Designing a nanobody against Thi970DRAFT_02322

The target is the nucleoid-associated protein Thi970DRAFT_02322 from Thiorhodovibrio, possibly a single domain of it: MIEDLDKILTIAGRMQTEMPALKEKLAATDFTAEAGGGAVSATVNGKLGIVDLKIAEQIRNDPTTDYDLLETLIKAAISAAQAQAADAAAKAMKELTGGMDIAEG

The starting nanobody, numbered sequentially along its chain: QVQLQESGGGLVQAGGSLRLSCKASGILVRKVMTTWYRQAPGKERELVALITAKGILATVDSVKGRFTISRDNVQNTVYLEMNNLKPEDTAVYYCNAIDMAEMDNYWGQGTQVTVSS

Computed backbone of the complex, before any changes:
């Protein structure tokens, strides 16, 4: 049973009116992470799309580069950037709902 | 693609009853917050009742005791049971779904409810 129906109705109204703009703002925000001490840098947006991927010049110019390690660092950088984006989205939704968990499925 | 289709509206005498349906496709009603809104001519759209994904129900004071919202997860449909209807309830009724996981907001096209005195 609901203990605070007025609060739920208010939050529903806020979500209906504010959530589209919040989603658009997050989609326009970039998140960058590195792996391997800067060997790889990845940037994703708030929709988890990959926006940029850079390999340090020292790695690109090194004939002894271990490509299996490089592939691992690329995945790590992308995963870290995506975690930052997911965390930002979670924080934004928590502020919008006042910390109330009404979306449990 | 997500679609919400309202049905069950019509013309009814004051004191009568109607049951509105909001059938969803492309989303599961058990995973979204579903809200009924209504809009009378020349007025702003107003919230009437909602059911959260968790199954928590809320209704506004003006329809408390007369309107009941419910959900059928098998038929993927949300209902608004409207009893003791009054001319003031005349409006187009809209179904809205909020998917918090995708941060998406969906609307149906509406169904007309007309209550004659």
């Amino acid at each position: 049973m609901i203990e605070d129906l007025d609060k739920i109705l208010t939050i529903a109204g806020r979500m209906q009116t504010e959530m589209p703009a919040l989603k658009e703002k997050l989609a326009a925000t970039d998140f960058t992470a590195e792996a391997g001490g800067g060997a790889v840098s990845a940037t994703v947006n708030g929709k988890l799309g990959i926006v940029d991927l850079k390999i340090a010049e020292q790695i690109r110019n090194d004939p002894t580069t271990d490509y299996d390690l490089l592939e691992t660092l690329i995945k790590a950088a992308i995963s870290a950037a995506q975690a930052q984006a997911a965390d930002a989205a979670a924080k934004a939704m928590k502020e919008l709902t006042g910390g109330m968990d009404i979306a449990e499925g | 693609q997500v679609q919400l289709q309202e049905s069950g509206g019509g013309l009814v005498q004051a004191g009568g009853s109607l049951r509105l349906s909001c059938k969803a496709s492309g989303i599961l009603v058990r995973k979204v917050m579903t809200t009924w809104y209504r809009q009378a001519p020349g007025k702003e759209r107003e919230l009437v009742a909602l059911i959260t994904a968790k199954g928590i129900l809320a209704t506004v004071d003006s329809v408390k005791g007369r309107f009941t919202i419910s959900r059928d997860n098998v038929q993927n449909t949300v209902y608004l049971e409207m009893n003791n209807l009054k001319p003031e309830d005349t409006a187009v009724y809209y179904c809205n779904a909020i998917d918090m996981a995708e941060m998406d907001n969906y609307w149906g096209q509406g169904t007309q409810v007309t209550v004659s005195s």

All structures and binding effects here are computer predictions, not measurements.

1. Q: What happens when the nanobody takes Leu57 to Phe in CDR2 and Met103 to Gly in CDR3? A: The candidate is predicted to bind far worse and has no reliable docked position, so the starting design remains the parent. Leu57 only grazes the target, but Met103 lies against the target's helical residues Met19, Leu22, Lys23, Leu26 and Met93. Glycine probably leaves that greasy patch empty, though Phe57 may share the blame.

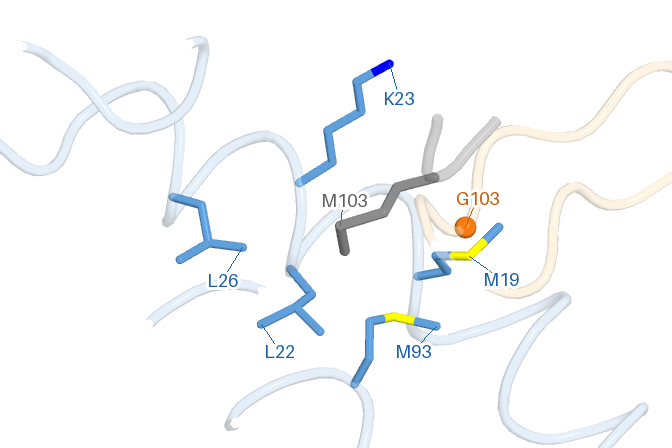
Met103 to Gly, laid onto the parent's pose near the target's Met19, Leu22, Lys23, Leu26 and Met93, with the old side chain gray, the new orange and target residues blue. Here and below, any dashes link polar atoms that lie close in one sampled model; the description keeps to bonds found in a majority of the models.

2. Q: How about Thr59 to Phe in CDR2 with Met103 to Phe? A: This pair is predicted to boost binding and becomes the parent. Position 59 just brushes the target's Leu9 either way. Phe103 trades the target's Met19 for Ala89 and Ala92 while keeping Leu22, Lys23, Leu26 and Met93. A flat nonpolar ring plausibly suits this patch, although its effect isn't tested alone.

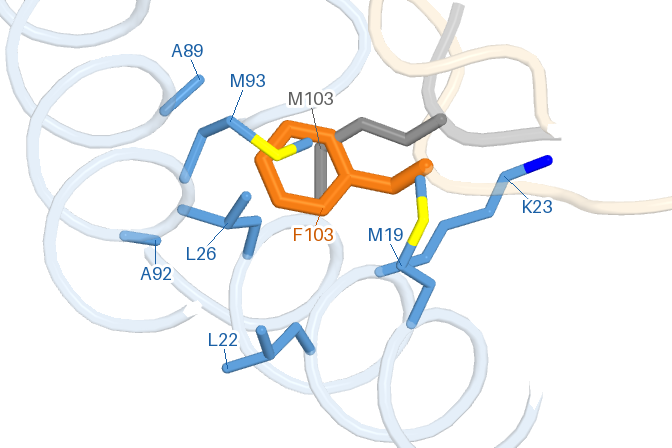
Met103 to Phe among the target's Leu22, Lys23, Leu26, Ala89, Ala92 and Met93.

3. Q: What do Thr52 to Trp and Ala53 to His do in CDR2? A: They are predicted to diminish binding, and the parent stays. Trp52 turns faint contacts with the target's Ile8 and Ile102 into real packing and adds Met15. However, His53 loses alanine's light touch on the target's Ile102 and Glu104, and the nanobody's Lys54 loses its salt bridge to the target's Asp101. The extra bulk may displace the target's tail, residues 101 to 105.

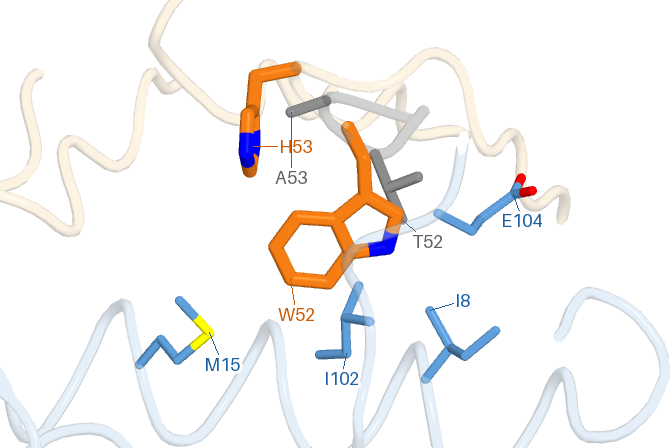
Thr52 to Trp and Ala53 to His near the target's Ile8, Met15, Ile102 and Glu104.

4. Q: And Lys54 to Ser with Leu57 to His, also in CDR2? A: Predicted binding is about the same, so neither is kept. Ser54 still meets the target's Glu104 but gives up Gly105 and the salt bridge to Asp101, while position 57 remains marginal. New packing by the nanobody's Thr52 and Ile56, on the target's Ile102 and Ile8 respectively, may compensate.

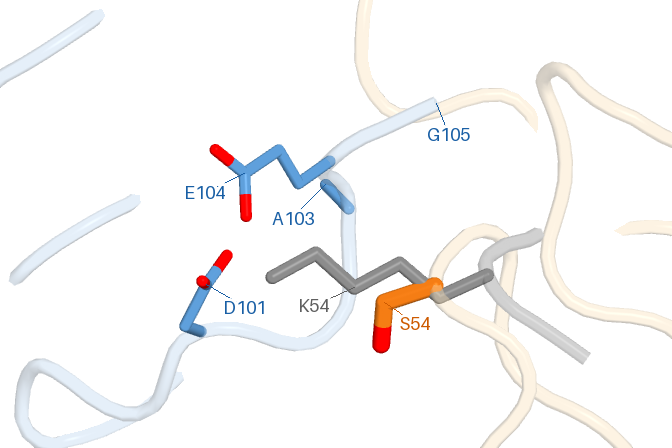
Lys54 to Ser beside the target's Asp101, Ala103, Glu104 and Gly105.

5. Q: What comes of Thr35 to Trp in CDR1 plus Phe103 to Tyr? A: A large drop in binding is predicted, with no trustworthy model of the complex, and the parent stands. Thr35 only skims the target's Ala12, where tryptophan may not fit. Tyrosine would bring a hydroxyl into the largely nonpolar patch around the target's Leu22, Leu26 and Met93. Either could be responsible.

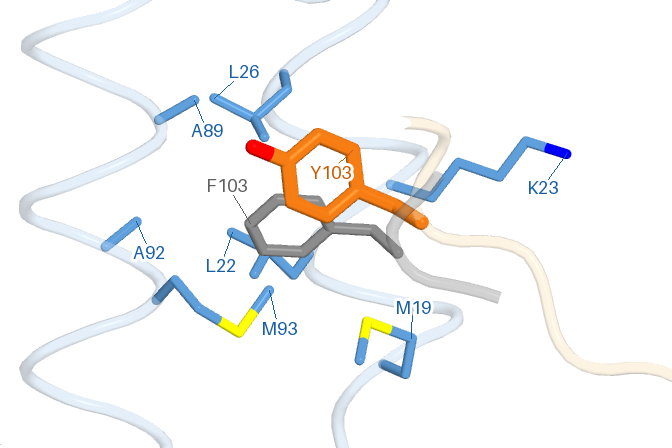
Phe103 to Tyr near the target's Leu22, Lys23, Leu26, Ala89 and Met93.

6. Q: How does CDR1 respond to Arg30 to Val and Met33 to Arg? A: This candidate is predicted to bind much worse, its placement is uncertain, and it is dropped. Arg30 has no stable partner in the parent, whereas Met33 rests on the target's Ala12 and Met15. Burying a charge on that nonpolar surface is the likelier problem.

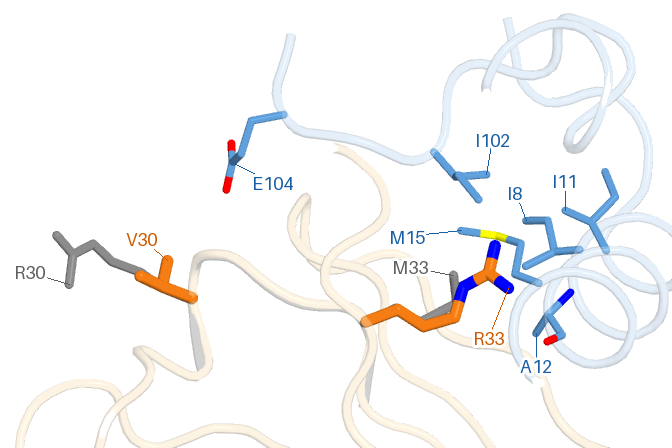
Met33 to Arg and Arg30 to Val, laid onto the parent's pose near the target's Ala12, Met15, Ile102 and Glu104.

7. Q: What about Lys54 to Asn with Met100 to Gln in CDR3? A: The result is predicted to bind better and takes over as parent. In place of lysine's salt bridge, Asn54 hydrogen-bonds to the target's Asp101, including its backbone, and pairs backbone to backbone with Ile102. The nanobody's Ala53 joins that pairing, and its Arg30 gains a salt bridge to the target's Glu104. Gln100 keeps the target's Met15 and Met93 but releases Ile102 and Ala103. Together, the replacements seem to let the tail settle along CDR2.

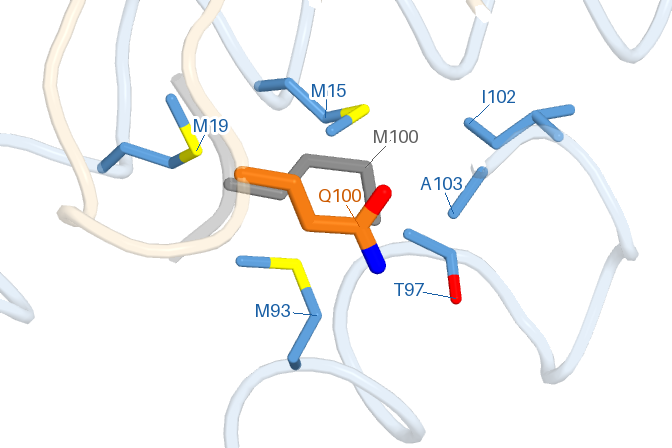
Met100 to Gln near the target's Met15, Met93, Ile102 and Ala103.

8. Q: What follows from Ala58 to Val in CDR2 and Asp99 to Trp in CDR3? A: Binding is predicted to diminish, so the parent is retained. Val58 extends from the target's Leu9 to Leu5 and Ile8, while Trp99, like the aspartate, hardly reaches Met19. Elsewhere, the nanobody's Arg30 salt bridge and Asn54's hydrogen bonds to the target's Asp101 disappear, which may outweigh the added packing.

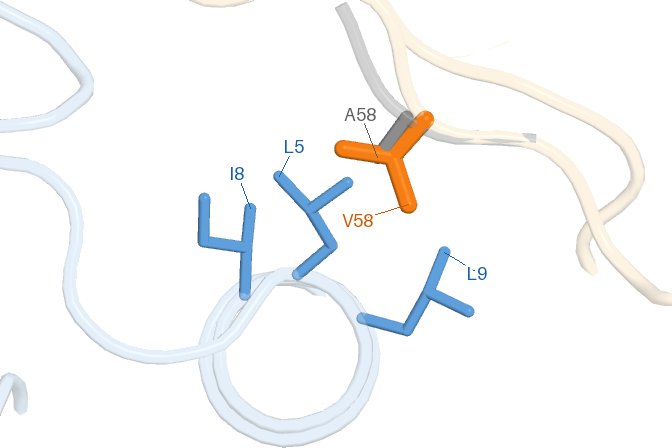
Ala58 to Val beside the target's Leu5, Ile8 and Leu9.

9. Q: How do Phe103 to Trp and Asn105 to His fare in CDR3? A: The pair is predicted to bind worse and is set aside. Trp103 adds the target's Met19 and Ala92. His105 preserves the hydrogen bond to the backbone of the target's Gln16 and adds Pro20. Yet the nanobody's Asn54 loses part of its hold on the target's Asp101 and Ile102, so larger rings here may cost the fit at the tail.

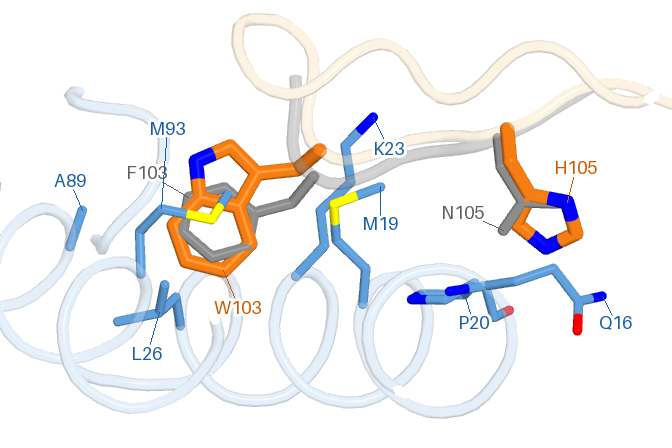
Phe103 to Trp and Asn105 to His near the target's Gln16, Met19, Pro20, Leu26 and Met93.

10. Q: What if the nanobody takes Asn54 to Phe and Asn105 to Tyr? A: Predicted binding falls sharply, no dependable pose emerges, and the parent carries on. In the parent, Asn54 hydrogen-bonds to the target's Asp101 and Asn105 to the backbone of its Gln16. Phenylalanine has no polar side chain to offer, and either ring might crowd its site.

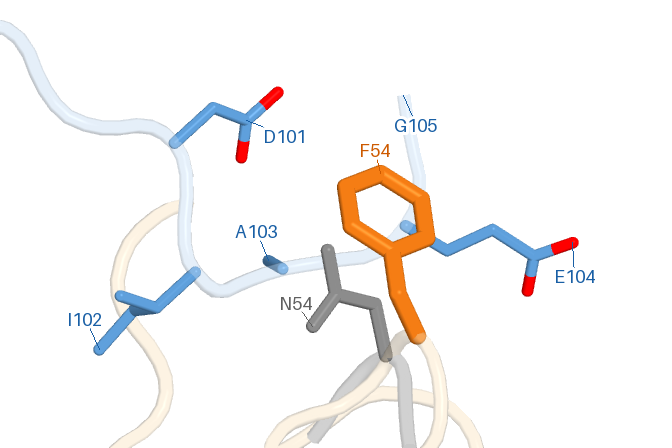
Asn54 to Phe by the target's Asp101, Ile102, Ala103 and Glu104.

11. Q: What is the effect of Asn54 to Lys with Phe103 to Met, both starting residues? A: They are predicted to diminish binding and are not adopted. Lys54 merely brushes the target's Asp101, without asparagine's hydrogen bonds, and the nanobody's Arg30 salt bridge goes too. Met103 regains the target's Met19 but loses Ala89. Both sites may contribute to the decline.

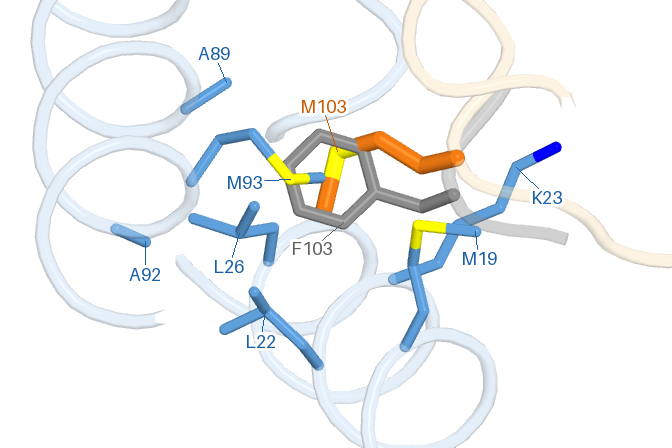
Phe103 to Met among the target's Met19, Leu22, Leu26, Ala89 and Met93.

12. Q: How about Asn96 to His and Asp99 to Asn in CDR3? A: This candidate is predicted to bind worse, leaving the parent in place. His96 presses more closely on the target's Gln16, and position 99 still scarcely meets Met19. The nanobody again loses Arg30's salt bridge and Asn54's bonds to the target's Asp101. That may explain the result, though the contacts don't show how CDR3 triggers it.

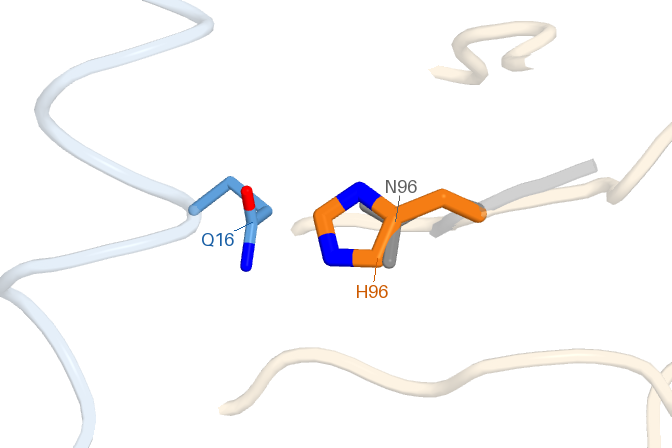
Asn96 to His beside the target's Gln16.

13. Q: What do Ile98 to Leu and Asn105 to Val bring to CDR3? A: They are predicted to boost binding, and both carry forward in a new parent. Leu98 covers the same target residues as isoleucine: Ala12, Met15, Gln16 and Met19. Val105 gives up the hydrogen bond to the backbone of the target's Gln16 but packs against Gln16, Met19 and Pro20. A compact nonpolar side chain probably suits that ledge, though leucine's shape may also help.

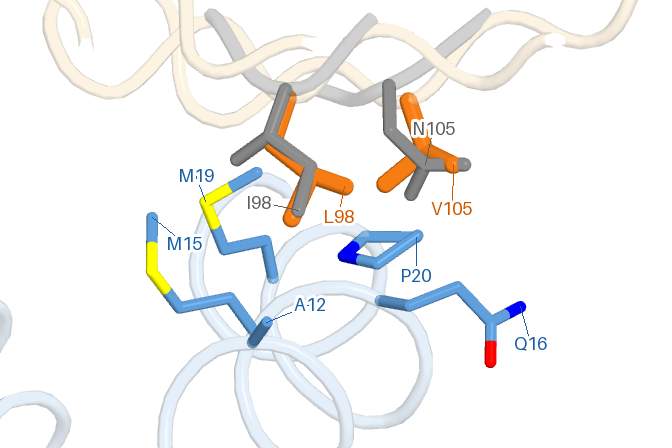
Ile98 to Leu and Asn105 to Val along the target's Ala12, Met15, Gln16, Met19 and Pro20.

14. Q: What happens with Arg30 to Lys and Ala58 to Gly? A: Little change in binding is predicted, and the parent stays. Lys30 touches the target's Glu104 without a salt bridge, and Gly58 loosens the contact with its Leu9. The nanobody's Glu102 also loses a backbone hydrogen bond to the target's Lys23. The contacts don't explain why these losses are tolerated.

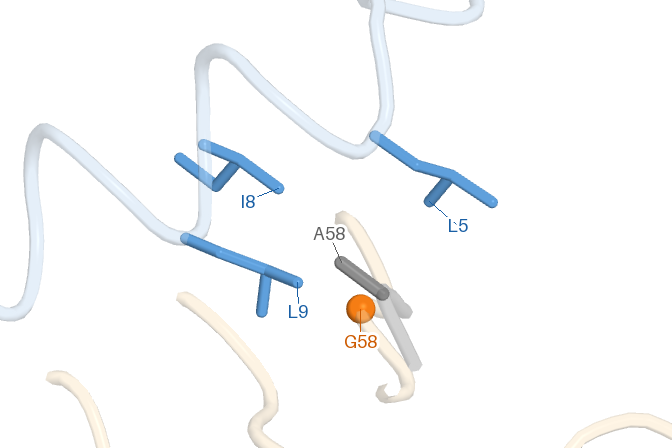
Ala58 to Gly near the target's Leu5, Ile8 and Leu9.

15. Q: And Leu98 to Ile with Phe103 to Met? A: Restoring these starting residues is predicted to diminish binding, so neither is kept. Ile98 loses the target's Ala12, Met103 loses its Ala89, and the nanobody's Val105 slips off the target's Met19. Thinner packing across the helices is a plausible cause.

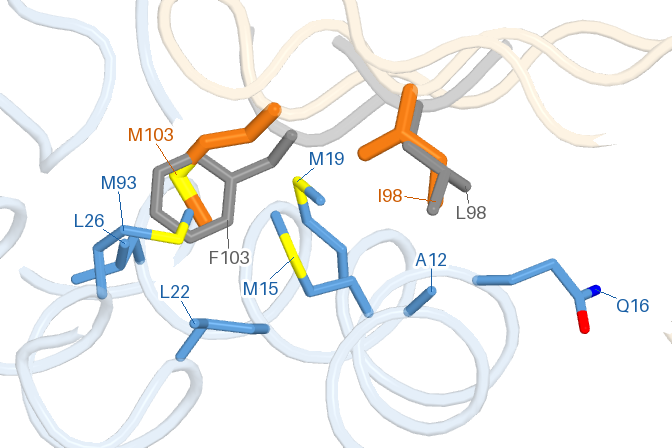
Phe103 to Met and Leu98 to Ile near the target's Ala12, Met15, Met19, Leu26 and Met93.

16. Q: How does CDR3 take Asn96 to Val and Val105 to Pro? A: The candidate is predicted to bind far worse, cannot be placed with confidence, and is discarded. Asn96 only grazes the target's Gln16, while Val105 sits on its Gln16, Met19 and Pro20. Proline's constrained backbone could distort the loop, or Val96 could disturb its base.

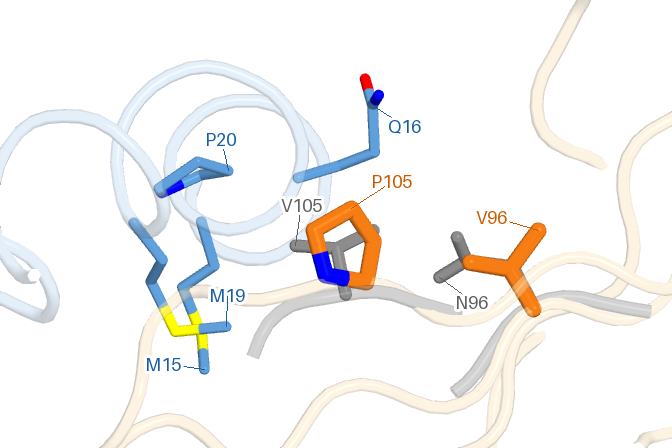
Val105 to Pro and Asn96 to Val, laid onto the parent's pose near the target's Met15, Gln16, Met19 and Pro20.

17. Q: What results from Arg30 to Thr and Asn96 to Asp? A: They are predicted to diminish binding greatly, and the parent holds. Thr30 loses the salt bridge to the target's Glu104 and only skims Gly105, while Asp96 remains at the edge of Gln16. The nanobody's Asn54 also loses its hydrogen bonds to the target's Asp101 and Ile102. Making the binder more negative may loosen this acidic tail.

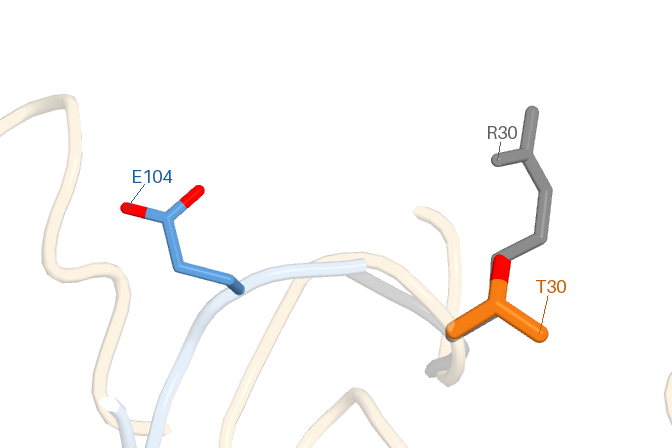
Arg30 to Thr beside the target's Glu104.

The best design is candidate 13, which combines Lys54 to Asn, Thr59 to Phe, Ile98 to Leu, Met100 to Gln, Met103 to Phe and Asn105 to Val. It is predicted to bind far better than the start, with moderate confidence in the modelled interface: QVQLQESGGGLVQAGGSLRLSCKASGILVRKVMTTWYRQAPGKERELVALITANGILAFVDSVKGRFTISRDNVQNTVYLEMNNLKPEDTAVYYCNALDQAEFDVYWGQGTQVTVSS

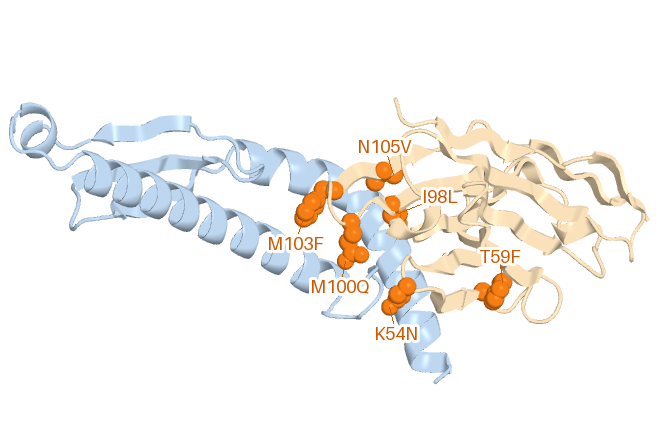
The whole final complex, with the target pale blue, the nanobody pale orange and side chains that differ from the start as orange spheres.

What does this target want from a binder? On its helices, the predictions favor well-fitted nonpolar side chains: Phe103 against the target's Leu22, Leu26, Ala89 and Met93, Leu98 along its Ala12, Met15 and Met19, and Val105 by its Pro20. The nanobody's Met33 covers the target's Ala12, and its Leu50, Ile56 and Ala58 cover the target's Ile8 and Leu9. At the rim, the nanobody's Asp104 pairs with the target's Lys23.

At the acidic tail, they favor polar partners: Asn54 hydrogen-bonding to the target's Asp101, the backbones of Ala53 and Asn54 pairing with its Ile102, and positive Arg30 and Lys31 facing its Glu104.

They disfavor candidates with glycine at nanobody position 103, a charge at 33, large rings at 35 or 52 to 54, proline at 105, or the replacements tried at 96. Because replacements always come in pairs, these warnings are tentative for any single residue. More broadly, extra packing does not improve predicted binding in the candidates that also weaken the hold on the tail.